The binder, an antibody Fv, covers a surface of helix, strand and loop where exposed hydrophobic side chains lie among lysines. That surface belongs to the ribonuclease P protein component of Candidatus Borkfalkia. All structures and changes in binding described here are predictions, not measurements.

Target sequence: MYTRLKKNNEFQRLFTRGKKCFSPALIILYMPSDRMRLGVCVSKKHGKSVRRNRIKRLLREAFRRECPLFPRGYSVILIPKQAEEYSLSAFEKSLHSAMTREGLLK

Starting design: VH: EVQLQQSGAELARPGASVKLSCKASGYTFTSYKMQWVKQRPGQGLEWIGAINPKSGSTRYIQNFKGKATLTADKSSSTAYMQLSSLASEDSAVYYCARGPNIDTGDLGDYWGQGTSVTVSS VL: DIVMTQSPASLSMAIGEKVTIRCITSTDILANLNWYQQKPGEPPKLLISEYSFHAPGVPSRFSSSGYGTDFVFTIENMLSEDVADYYCLQTEDYPYTFGGGTKLEIK

Binder residues are marked VH or VL and numbered sequentially along each chain, not by an antibody scheme; unmarked residues are the target's. Each mutant is built on and compared with the reference, the best design so far.

## VL 28 and 51

Q: For predicted binding, is the mutant with VL D28V and VL Y51D an upgrade or a downgrade?

A: A large downgrade, with no reliable docking arrangement. VL D28 in CDR-L1 has no lasting target contact, but VL Y51 in CDR-L2 lies against F15 and I79. Putting a charge against those hydrophobic residues is the likelier culprit, though neither swap is tested alone.

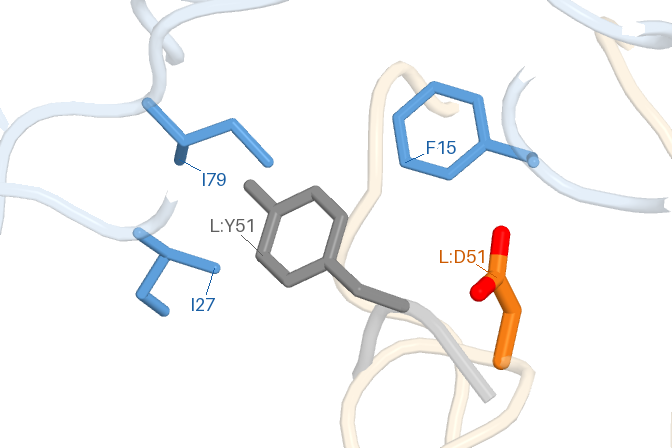
VL Y51D, overlaid on the reference pose near F15, I27 and I79, with the old side chain gray, the new one orange and target residues blue. The close-ups each come from a single predicted structure, whose polar contacts are dashed; the text counts only contacts that most of the models share.

## VH 104 and VL 30

Q: True or false: VH T104Q with VL L30V would cost the binder some predicted binding.

A: True, predicted binding is lost. In CDR-H3, VH Q104 only grazes Q82, where threonine makes a backbone hydrogen bond. In CDR-L1, the shorter VL V30 keeps C41 but loses S43. Polar contacts also rearrange elsewhere, and the swaps' effects cannot be separated.

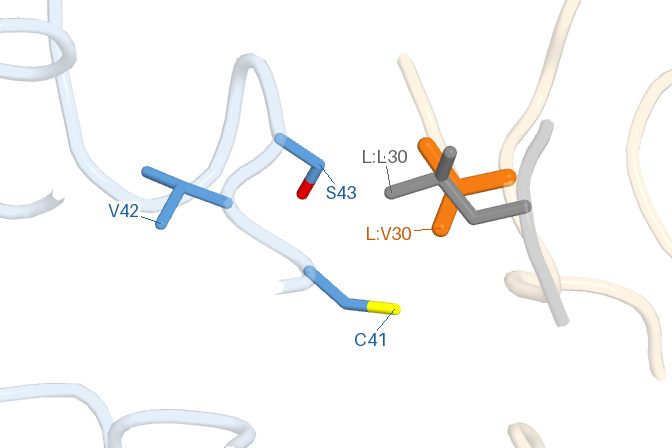
VL L30V near C41, V42 and S43.

## VH 109

Q: Can the VH D109E mutant out-bind the reference in the model?

A: No, it roughly ties. Neither acid holds a target contact from this CDR-H3 position, so the extra length probably matters little. The swap is not kept.

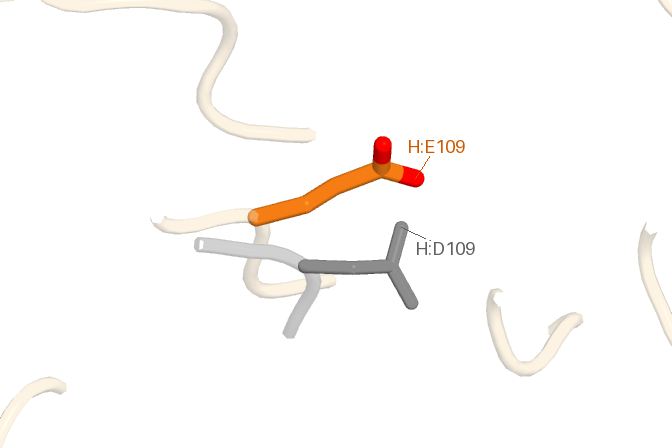
VH D109E, with no target residue close enough to draw.

## VH 103 and VL 31

Q: Is it true that VH D103S with VL A31M would leave predicted binding unaffected?

A: Yes, essentially. Serine removes a CDR-H3 negative charge close to E84 but only brushes Q82 and A83. In CDR-L1, methionine rests on F15 as alanine does, while VL Y51 loses its backbone hydrogen bond to K20. Small gains and losses may cancel, and the reference stays.

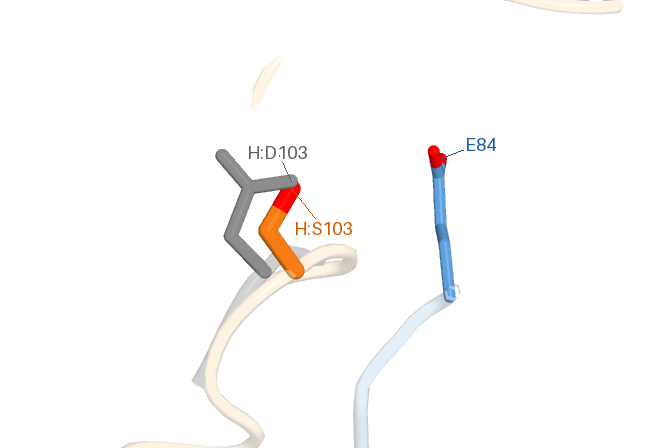
VH D103S near E84.

## VH 33 and VL 92

Q: How is predicted binding affected by VH K33Y with VL E92M?

A: Very negatively, and no dependable pose emerges. VH K33 in CDR-H1 hardly reaches Q82. VL E92 in CDR-L3 sits against S43 and hydrogen-bonds to the backbones of K44 and K45. Methionine may suit this positively charged patch poorly, though the tyrosine could also contribute.

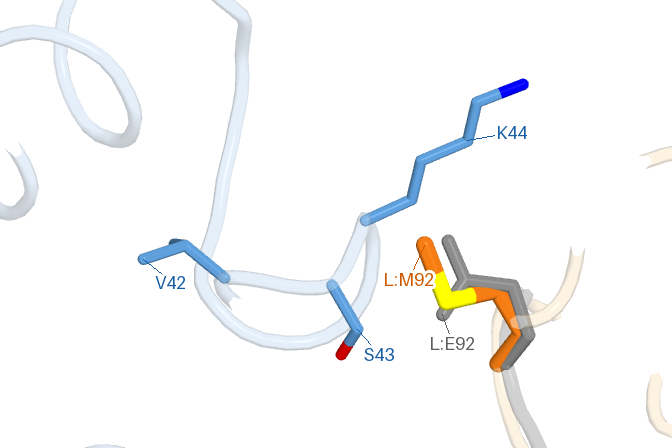
VL E92M, overlaid on the reference pose near V42, S43 and K44.

## VL 53

Q: Is the VL F53W mutant a predicted upgrade or downgrade?

A: A downgrade. This CDR-L2 phenylalanine nestles against K20, F22 and I27; tryptophan keeps the first two but trades I27 for C21. VH T104 loses its bond to Q82, and new contacts elsewhere do not compensate. The larger ring apparently fits less well.

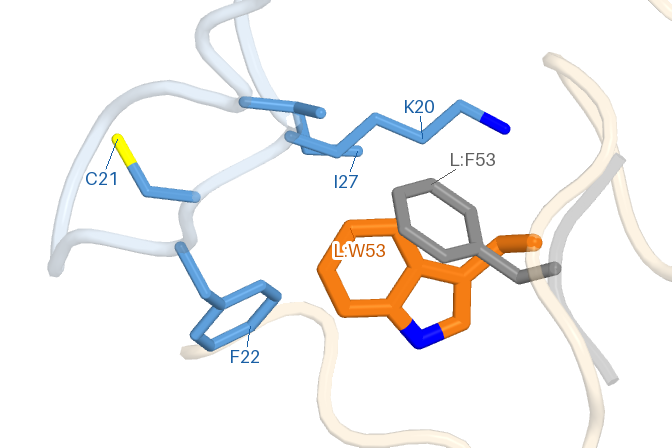
VL F53W among K20, C21, F22 and I27.

## VH 104

Q: True or false: VH T104L is expected to weaken binding.

A: False; it gains predicted binding and becomes the reference. The contacts do not explain why: leucine has no steady target partner, and both the backbone bond to Q82 and the salt bridge from VH D106 to K81 disappear. Those bonds seem dispensable.

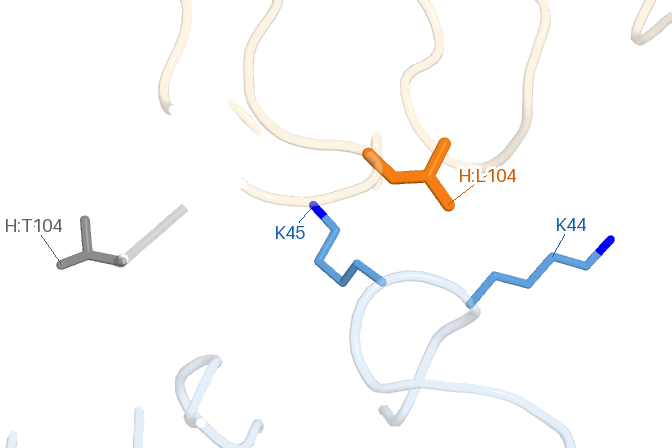
VH T104L near K44 and K45, with the old binder overlaid on the new pose.

## VL 51 and 52

Q: Can the mutant with VL Y51F and VL S52I beat the reference in predicted binding?

A: Yes, it can, and both swaps carry forward. VL F51 keeps F15 and I79 and adds C41, while VL I52 gains packing against F15 and T16. Both retain their backbone hydrogen bonds to K20. Shedding two hydroxyls and adding hydrocarbon plausibly suits this hydrophobic patch, though the credit cannot be divided.

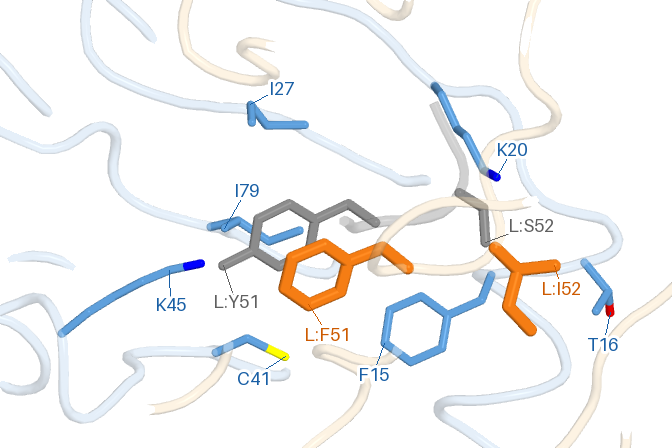
VL Y51F and VL S52I near F15, T16, K20, C41 and I79.

## VL 31 and 53

Q: Would VL A31N with VL F53D leave predicted binding unchanged?

A: No, it would drop sharply, and the pose shifts. VL N31 still touches F15. VL D53 forms a salt bridge with K20 but gives up the ring's packing on K20 and F22, while VH I102 loses I27 and VH D103 loses K81. A charge pair seems a poor substitute for aromatic packing, although the asparagine may share the blame.

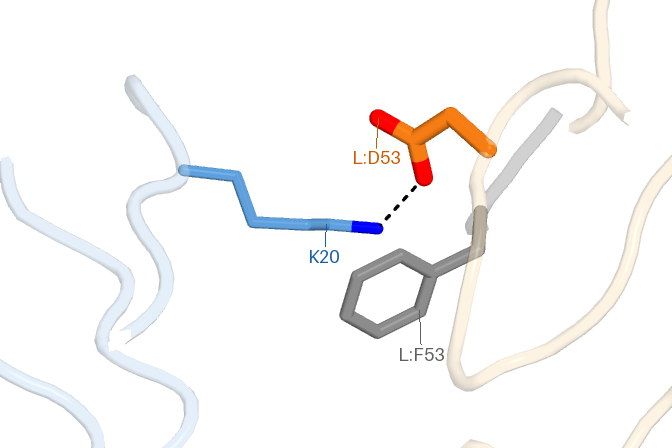
VL F53D beside K20, with the old binder overlaid on the new pose.

## VH 33 and VL 53

Q: What do VH K33S and VL F53W together do to predicted binding?

A: They lower it greatly, leaving no trustworthy pose. Tryptophan, again replacing the ring against K20 and F22, is already unfavorable alone in the starting design. VH K33 scarcely meets Q82, yet both mutants replacing it lose a reliable pose, hinting at a role its contacts do not show.

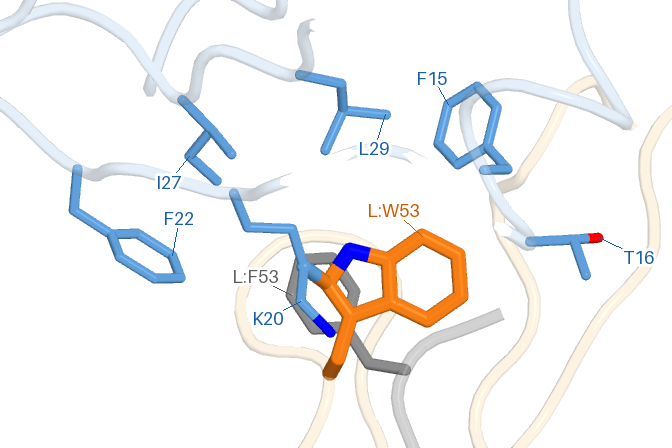
VL F53W near F15, K20, F22 and I27.

## VH 105 and VL 91

Q: In the model, is VH G105M with VL T91Y an upgrade or a downgrade for binding?

A: A large downgrade. In CDR-H3, methionine presses on F22, which glycine only skims. In CDR-L3, tyrosine loses threonine's backbone hydrogen bond to K45. The bonds from VH D103 to K81 and VL I52 to K20 also go, suggesting that added bulk at one or both sites unsettles the fit.

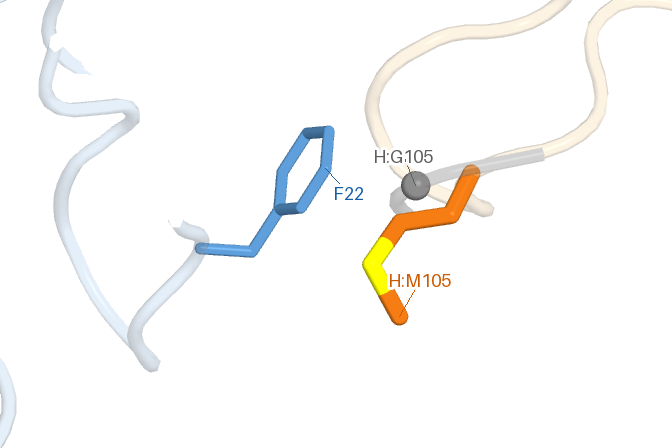
VH G105M beside F22.

## VH 99 and 108

Q: True or false: VH G99L with VH G108S would reduce predicted binding.

A: False; predicted binding improves, making this the reference. Neither CDR-H3 position holds a target contact before or after. Framework residue VL Y67 gains Q12 and C41, while VL F51 loses C41 and two hydrogen bonds go elsewhere. Replacing flexible glycines may steady the loop, but the contacts give no clear explanation.

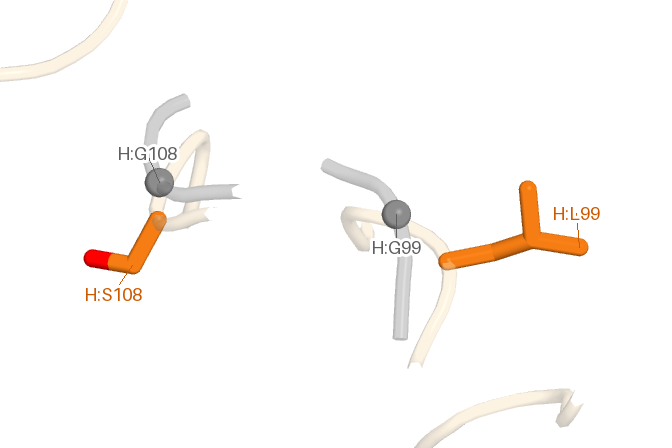
VH G99L and VH G108S, with no target residue close enough to draw.

## VH 103 and VL 92

Q: Is the mutant with VH D103V and VL E92Y predicted to out-bind the reference?

A: No, it falls far short. By now VH D103 hydrogen-bonds to K81 and Q82; valine loses both bonds and lies against I27 and K81. VL Y92 keeps S43 and K44 and even adds backbone bonds. Removing two acids near target lysines may outweigh those additions.

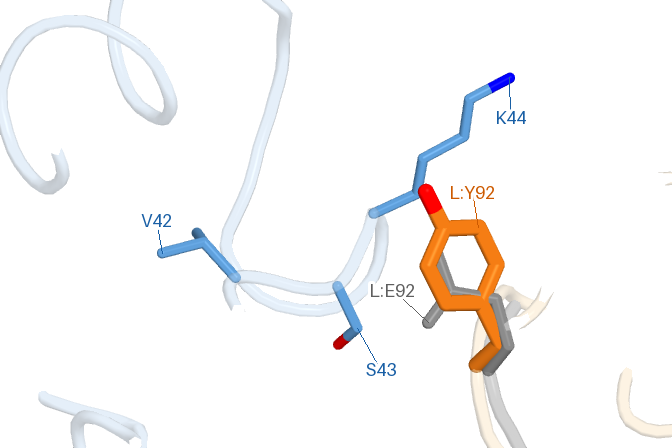
VL E92Y near V42, S43 and K44.

## VL 31 and 92

Q: Is it true that VL A31V with VL E92W would leave predicted binding unaffected?

A: No, it would fall steeply. Valine still meets F15, and tryptophan covers S43 and K44 but loses the hydrogen bond to the K44 backbone. Every mutant replacing VL E92 fares far worse, which points to the glutamate, although each carries a second swap.

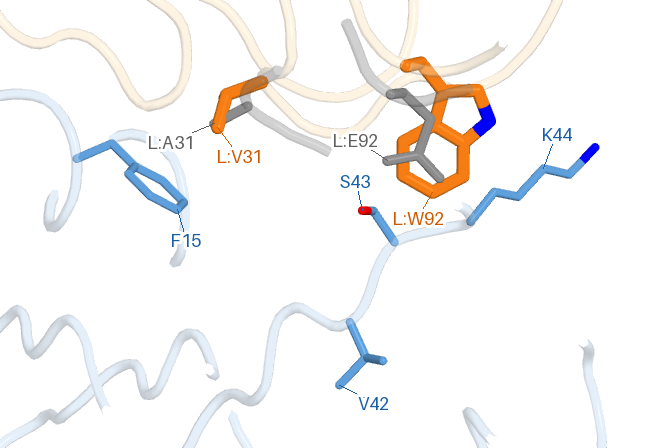
VL E92W and VL A31V near F15, V42, S43 and K44.

## VL 93 and 96

Q: How is predicted binding affected by VL D93T with VL Y96R?

A: Negatively. In CDR-L3, threonine keeps the contact with K44 but lacks aspartate's charge, and arginine loses tyrosine's packing on K45. Making the loop more positive beside two lysines is probably unfavorable.

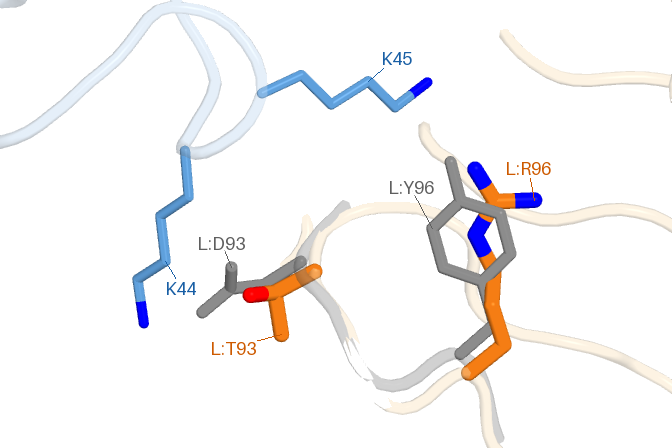
VL D93T and VL Y96R near K44 and K45.

## What the target wants

The best design carries VH G99L, VH T104L, VH G108S, VL Y51F and VL S52I. It has a confidently modelled interface and far better predicted binding than the start.

Final design: VH: EVQLQQSGAELARPGASVKLSCKASGYTFTSYKMQWVKQRPGQGLEWIGAINPKSGSTRYIQNFKGKATLTADKSSSTAYMQLSSLASEDSAVYYCARLPNIDLGDLSDYWGQGTSVTVSS VL: DIVMTQSPASLSMAIGEKVTIRCITSTDILANLNWYQQKPGEPPKLLISEFIFHAPGVPSRFSSSGYGTDFVFTIENMLSEDVADYYCLQTEDYPYTFGGGTKLEIK

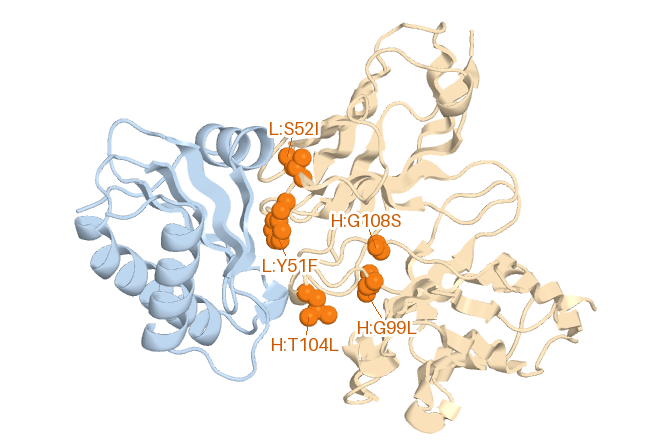
The final complex, with the target pale blue, the binder pale orange and side chains that differ from the start as orange spheres.

The predictions favor hydrophobic cover over F15, F22 and I79, supplied by VL F51, VL I52 and VL F53, with backbone bonds from the first two to K20. VL L30 and VL A31 extend that cover across C41 and F15, VL Y67 lies along the helix from N8 to F15, and VH I102 meets F22 and I27.

Near the target's lysines, they favor acids: VL E50 at K45, VL E92 and VL D93 at K44, and VH D103 at K81. VL T91 adds a backbone bond to K45, and VL Y96 an aromatic contact. CDR-H3 can also improve at positions with no steady target contact.

The predictions disfavor tryptophan at VL 53. From paired swaps, and so less certainly, they also argue against aspartate at VL 51 or VL 53, added bulk at VL 91 or VH 105, replacing VH K33, and making CDR-L3 less acidic.